# Side-chain substitutions in a minibinder against a response regulatory domain

The target was a response regulatory domain-containing protein from Pseudomonadota.

Target sequence: MDQRLPPHAPVICVVDDDDAVRRALEFALDLEGFAVETYASGEALLLRTQTDEPACLVIDERLPGVSGFDTLRQLRARHLGVPAILITSHPKPAIRAAAAAAGVPILEKPLLGETLVSAIREAIETRPPN

Starting minibinder: PGSVRRFYLRNRDPAAFRRMKRRREDIIAFFERKAEEARRAGESRELVEQYEALARHFQQQLEEEEEIERQ

A model of the two together, with the target as the first chain:
């Protein structure tokens, strides 16, 4: 009956410990045609078992437990070359330097959907070099 | 000419459009409640401002959606 497969939306993984922020980002990105998976912690993202690679990661820098940077570093150690964007309320100079050295853009809270969407689209289009 | 107009053009489906409008109304109310709760609890100004900014953002999208419907 419905033999055509629907087009696959790119999957964005969002990690933030604030449920309200996860809800806002899920809504904003869904409106733009993304499929969204949300995680309350870096540990939860690290346990992801989905077979499809996400198109982009959006990770809060300050997380309880494994930090946003440590979460990304662990994913990179698994040779996961997925584009990532770090979000933060107060980007200290050390964090800006670390993100720049890792080639990871930072967006400052409060997040507005259009700014995040533009960053995600650019990250997907320019894929990090190996 | 943001997310609402792009969603409309991509979907061209009145039911999908109405579903997203209802979701937007719900999320505005949710963030208005979160902002009020944060104020009453004495949470940081930054947190309250984050919730208020999100409510305003989606309110602006609702206004754009209503404008599209009138045209």
């Amino acid at each position: 009956m419905d033999q055509r497969l629907p087009p696959h939306a790119p999957v964005i993984c969002v990690v933030d410990d604030d449920d309200a922020v996860r809800r806002a980002l899920e809504f904003a990105l869904d409106l733009e045609g993304f499929a969204v998976e949300t995680y309350a912690s870096g540990e939860a993202l690290l346990l992801r078992t989905q077979t499809d690679e996400p198109a982009c990661l959006v990770i809060d820098e300050r997380l309880p437990g494994v930090s946003g940077f440590d979460t990304l570093r662990q994913l990179r150690a698994r040779h996961l070359g997925v584009p990532a964007i770090l979000i933060t309320s107060h980007p200290k100079p050390a964090i800006r330097a670390a993100a720049a050295a890792a080639g990871v853009p930072i967006l400052e809270k409060p997040l507005l959907g259009e700014t995040l969407v533009s960053a995600i689209r650019e990250a997907i289009e320019t894929r990090p070099p190996n | 000419p943001g997310s609402v107009r792009r969603f409309y053009l991509r979907n061209r489906d009145p039911a999908a459009f109405r579903r997203m409008k209802r979701r937007r109304e719900d999320i505005i109310a949710f963030f208005e409640r979160k902002a009020e709760e944060a104020r009453r609890a004495g949470e940081s100004r930054e947190l309250v401002e984050q919730y208020e900014a999100l409510a305003r953002h989606f309110q602006q999208q609702l206004e754009e959606e209503e404008e599209i419907e009138r045209q």

All structures and binding changes described here were predicted by a computational model, not measured.

## The binder's first and second helices

For the first substitution, binder phenylalanine 31 to tyrosine, the model expected binding to fall sharply. Phe31, in helix 2, had rested against target Ala20 and Ala24, and the variant could not be placed reliably. This nonpolar patch probably had little room for an added hydroxyl. The starting design remained the current lead.

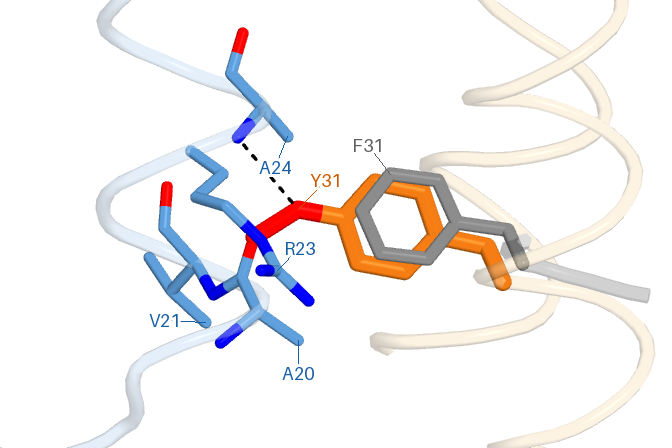
Phenylalanine 31 (gray) to tyrosine (orange), with target Ala20, Val21, Arg23 and Ala24 in blue. In every panel, a dashed line is a polar contact in that particular model; only those that persist from model to model count as bonds in the text.

Modeling suggested that changing methionine 20 to leucine, also in helix 2, loosened binding relative to the current lead. Met20 had lain against target Phe27 and Leu31, whereas the variant had no dependable binding geometry. Branched leucine may have lacked the reach and flexibility of methionine.

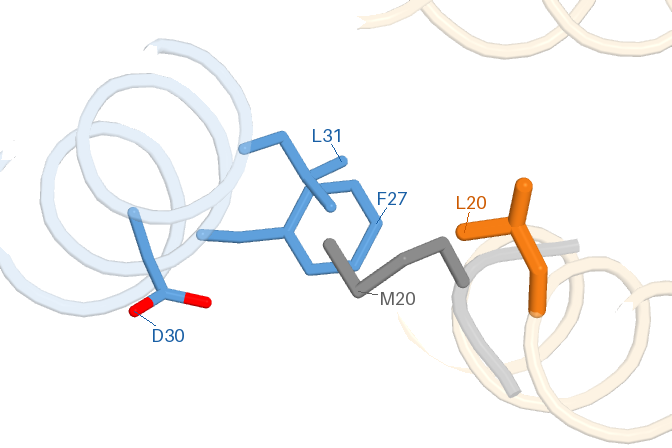
Methionine 20 to leucine, with target Phe27, Asp30 and Leu31.

The variant combining serine 3 to alanine with glutamine 50 to methionine was predicted to lose affinity. In helix 1, Ser3 had touched target Leu31 and hydrogen-bonded to Glu32; in helix 3, Gln50 had met target Pro110. The new complex was uncertain, and the loss could not be assigned to either substitution.

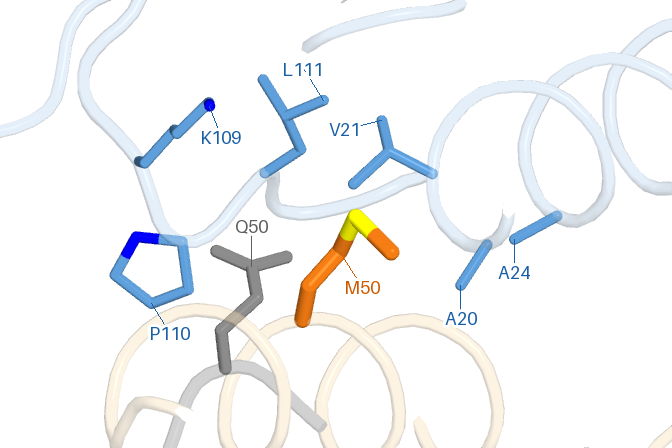
Glutamine 50 to methionine, with target residues including Lys109, Pro110 and Leu111.

Scoring valine 4 to tryptophan suggested poorer binding. Val4, in helix 1, had made no consistent target contact, and the variant had no trustworthy placement, so the contacts left this result unexplained.

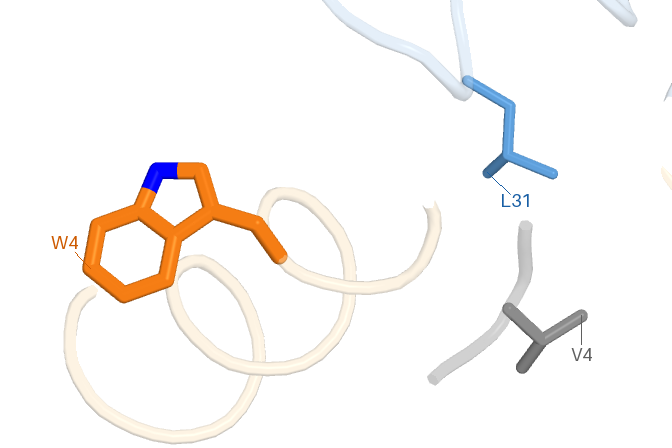
Valine 4 to tryptophan, overlaid on the earlier design's pose, with target Leu31.

With lysine 34 changed to glutamate, the binder was predicted to perform far worse than the current lead. Lys34, in helix 2, had only grazed target Ala20, and no reliable complex emerged for the variant. Because target Asp18 and Asp19 directly precede Ala20, repulsion of the new negative charge was a plausible cause.

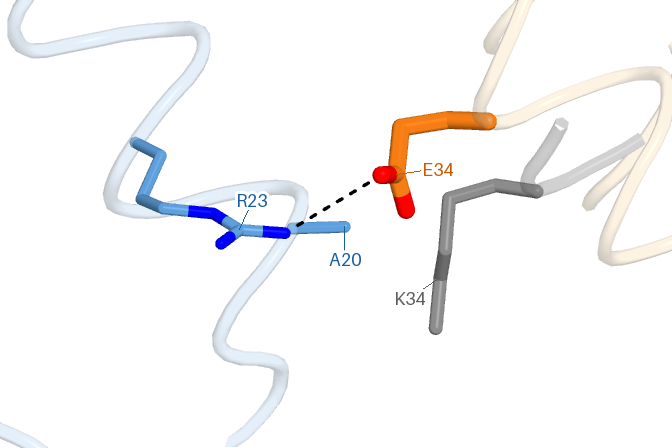
Lysine 34 to glutamate, with target Ala20 and Arg23.

## Around target Ala24 and the Pro110 loop

For leucine 54 to tyrosine, the model expected binding to rise substantially. Leu54, in helix 3, had contacted only target Ala24. Tyrosine kept that contact, reached target Pro110 and Leu112, and hydrogen-bonded to the backbone of Leu111. Its ring and hydroxyl appeared well suited to spanning the target's helix and neighboring loop.

Elsewhere, binder Arg6 and Lys34 gained salt bridges to target Glu114 and Asp19, respectively, while binder Ser3 lost its hydrogen bond to target Glu32. This variant became the current lead.

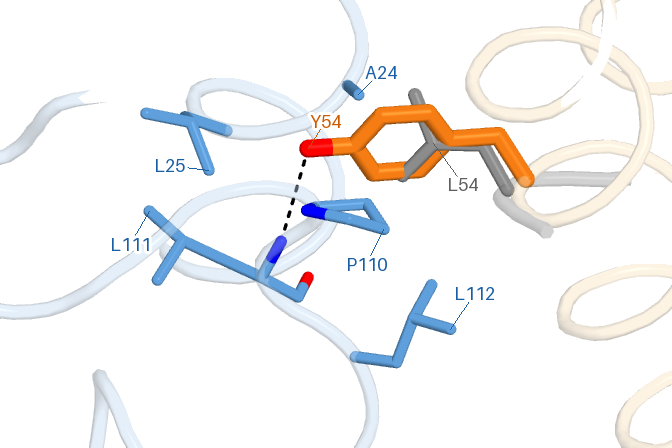
Leucine 54 to tyrosine, with target Ala24, Leu25, Pro110, Leu111 and Leu112.

Modeling indicated that phenylalanine 31 to arginine greatly loosened binding. The variant could not be positioned with confidence. Like tyrosine, arginine is longer and more polar than phenylalanine, and it probably fitted poorly against target Ala20 and Ala24.

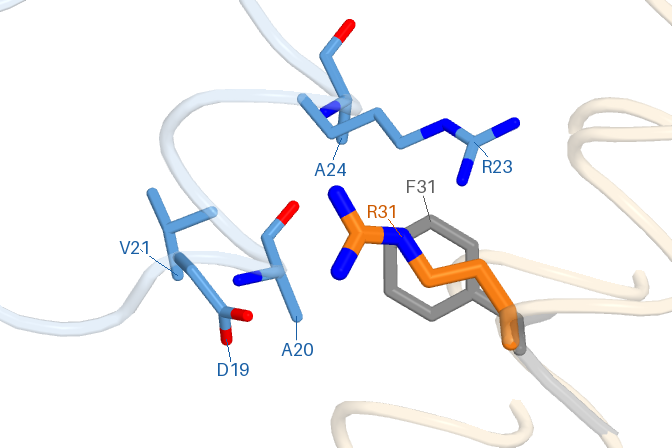
Phenylalanine 31 to arginine, overlaid on the earlier design's pose, with target Asp19, Ala20, Arg23 and Ala24.

The variant pairing phenylalanine 31 to tryptophan with alanine 53 to valine was predicted to lose much of its affinity. No dependable complex was obtained. Tryptophan may have crowded the same two target alanines, but binder Ala53 had adjoined target Pro110 in the starting design, and valine there could also have contributed.

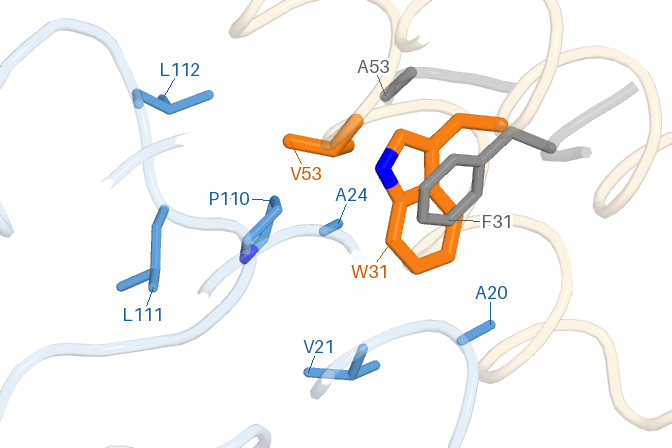
Phenylalanine 31 to tryptophan and alanine 53 to valine, with target residues including Ala20, Ala24 and Pro110.

## Along target Phe27 to Glu32

Scoring arginine 10 to leucine pointed to weaker predicted binding. Arg10, in helix 1, had hydrogen-bonded to the backbone of target Leu31 and leaned on Glu32. Leucine, whose side chain cannot donate such a bond, made no lasting contact. Binder Arg6 also lost both salt bridges and Phe7 lost its contact with target Leu31, suggesting that Arg10 helped hold helix 1 in place.

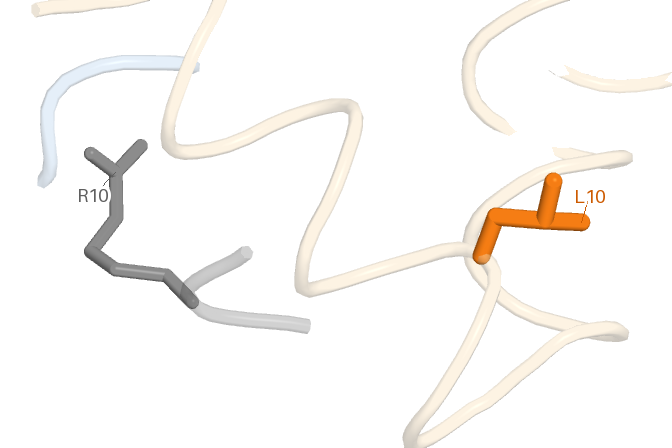
Arginine 10 to leucine, with the earlier binder overlaid on the new pose and no target residue near enough to draw.

Against the target, the isoleucine 27 to leucine form was predicted to outperform the current lead. Ile27, in helix 2, had contacted target Arg23 and Phe27, whereas leucine kept only Phe27, and the salt bridge from binder Lys34 to target Asp19 disappeared. These contacts did not account for the gain. Leu27 was carried forward alongside Tyr54.

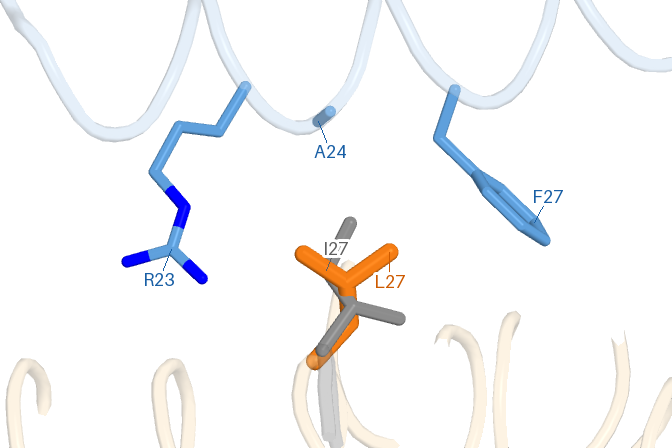
Isoleucine 27 to leucine, with target Arg23, Ala24 and Phe27.

## The tyrosines of helix 3

For tyrosine 51 to leucine, the model expected binding to fall steeply. Tyr51 had hydrogen-bonded to target Asp18 and lain against both Asp18 and Ala20, while leucine merely brushed Ala20. The shorter side chain, lacking a hydroxyl, apparently could not engage this acidic edge of the site.

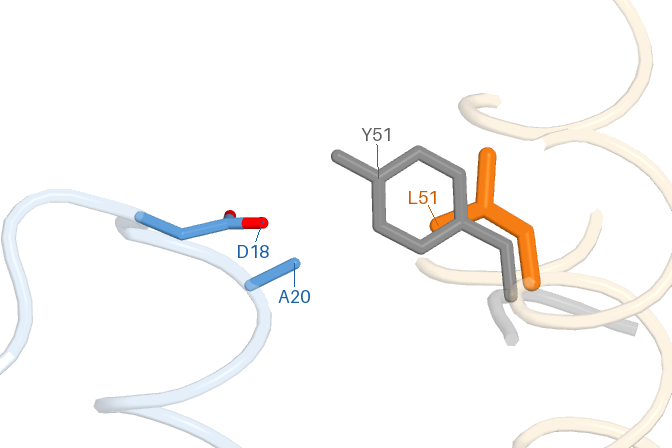
Tyrosine 51 to leucine, with target Asp18 and Ala20.

Modeling suggested that tyrosine 51 to isoleucine together with tyrosine 54 to isoleucine loosened binding markedly. The variant had no reliable placement. It lacked both rings and the hydroxyls available to target Asp18 and the Leu111 backbone, although this step did not separate the two effects.

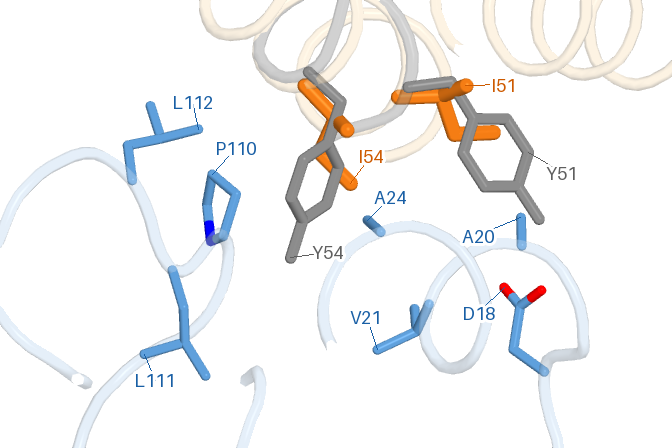
Tyrosines 51 and 54 to isoleucine, overlaid on the earlier design's pose, with target residues including Asp18, Ala24 and Leu111.

The variant carrying phenylalanine 30 to glutamate and tyrosine 54 to valine was predicted to lose affinity. In helix 2, Glu30 kept the contact with target Ala20 and exchanged packing against target Arg23 for a salt bridge. Val54 retained target Leu112 but lost Ala24, Pro110 and the bond to Leu111. The new charge pair may not have offset those losses, but neither substitution was tested alone.

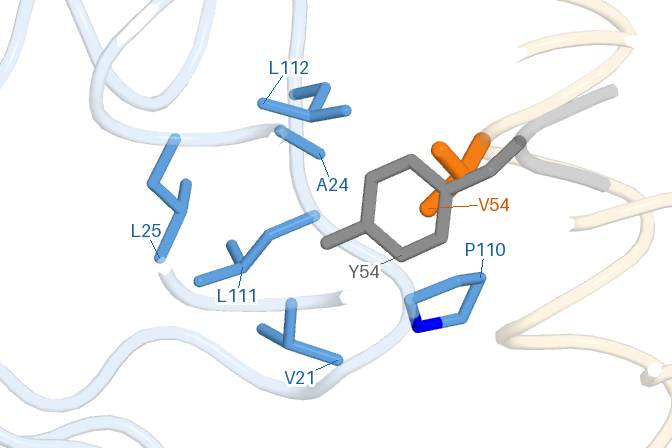
Tyrosine 54 to valine, with target residues including Ala24, Pro110, Leu111 and Leu112.

## Helices 1 and 2 along the target helix

Scoring serine 3 to alanine with phenylalanine 7 to tryptophan suggested essentially unchanged binding. Ala3, like serine, only skimmed target Leu31, Glu32 and Glu114, and Trp7 met target Leu31 as phenylalanine had. The larger ring found no new partner, and the current lead was retained.

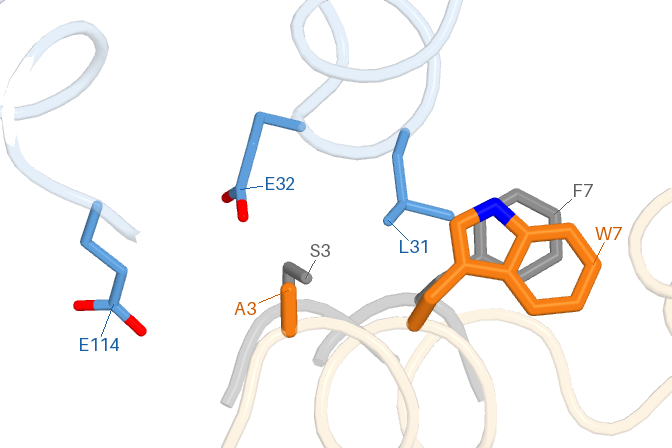
Serine 3 to alanine and phenylalanine 7 to tryptophan, with target Leu31, Glu32 and Glu114.

The arginine 24 to leucine form was predicted to perform worse than the current lead. Both side chains at this helix 2 position rested on target Phe27. Binder Met20 lost its contact with target Leu31, but binder Leu27 and Lys34 gained contacts, leaving no clear explanation.

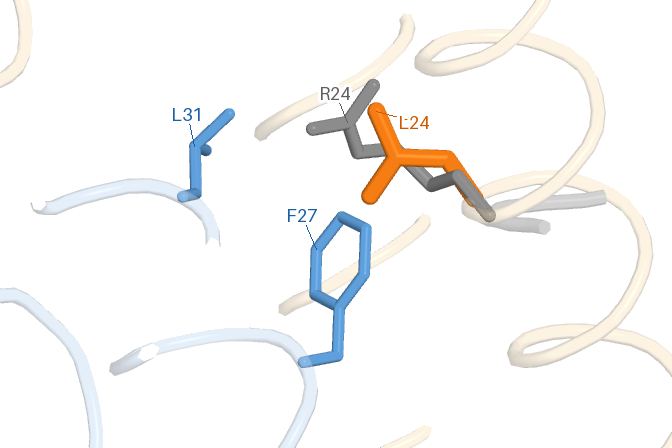
Arginine 24 to leucine, with target Phe27 and Leu31.

For arginine 24 to valine, the model expected binding to fall. Valine also touched target Phe27, and no other contact changed. Taken together, the two steps hinted that arginine's length or charge mattered in a way the contacts did not reveal.

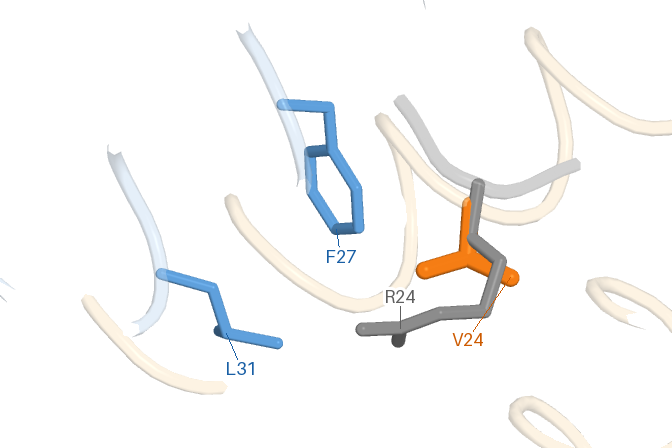
Arginine 24 to valine, with target Phe27 and Leu31.

The modeled complex suggested that serine 3 to alanine combined with phenylalanine 31 to leucine tightened binding. Ala3 now sat against target Leu31. Binder Leu31 kept target Ala20 but gave up Ala24, while binder Leu27 gained target Arg23 and Ala24. A smaller nonpolar residue at position 31 may have let helix 2 settle closer, consistent with the poorer predictions for larger residues there. Neither substitution was isolated, however, and both were kept.

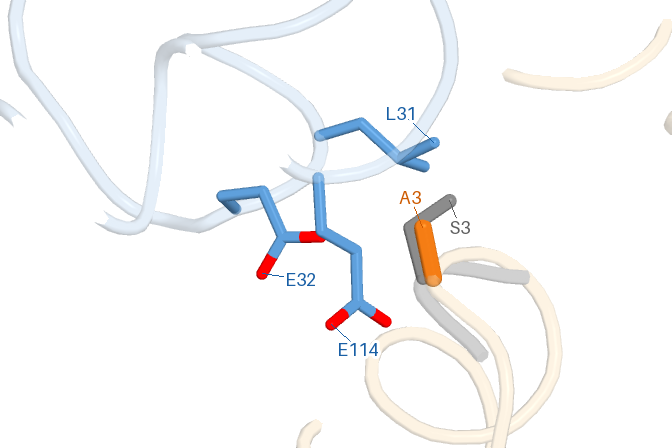
Serine 3 to alanine, with target Leu31, Glu32 and Glu114.

## The complete interface

The best design carried serine 3 to alanine, isoleucine 27 to leucine, phenylalanine 31 to leucine and leucine 54 to tyrosine. Its interface was modeled with confidence, and it was predicted to bind far better than the starting design.

Final minibinder: PGAVRRFYLRNRDPAAFRRMKRRREDLIAFLERKAEEARRAGESRELVEQYEAYARHFQQQLEEEEEIERQ

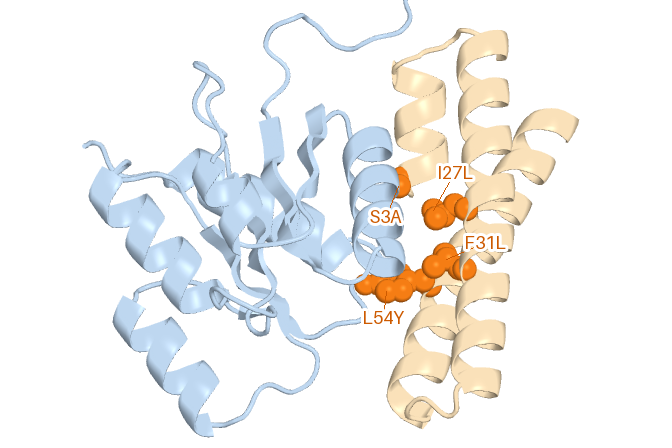
The final complex, with the target in pale blue, the binder in pale orange and side chains differing from the start as orange spheres.

The predictions favored tyrosine at binder positions 51 and 54, each combining ring packing with a hydrogen bond, to target Asp18 and the Leu111 backbone respectively. In helix 2, they favored leucine at 27 and methionine at 20 against target Phe27, and a nonpolar residue no larger than phenylalanine at 31 against target Ala20. Long basic side chains were preferred at 10, 24 and 34, and binder Arg6 paired with target Glu32 and Glu114. Near target Leu31, a small residue at binder position 3 and an aromatic one at 7 were accommodated.

The predictions disfavored variants with aliphatic replacements for either tyrosine, bulkier or more polar residues at 31, glutamate at 34, tryptophan at 4, or shorter branched side chains at 10, 20 and 24.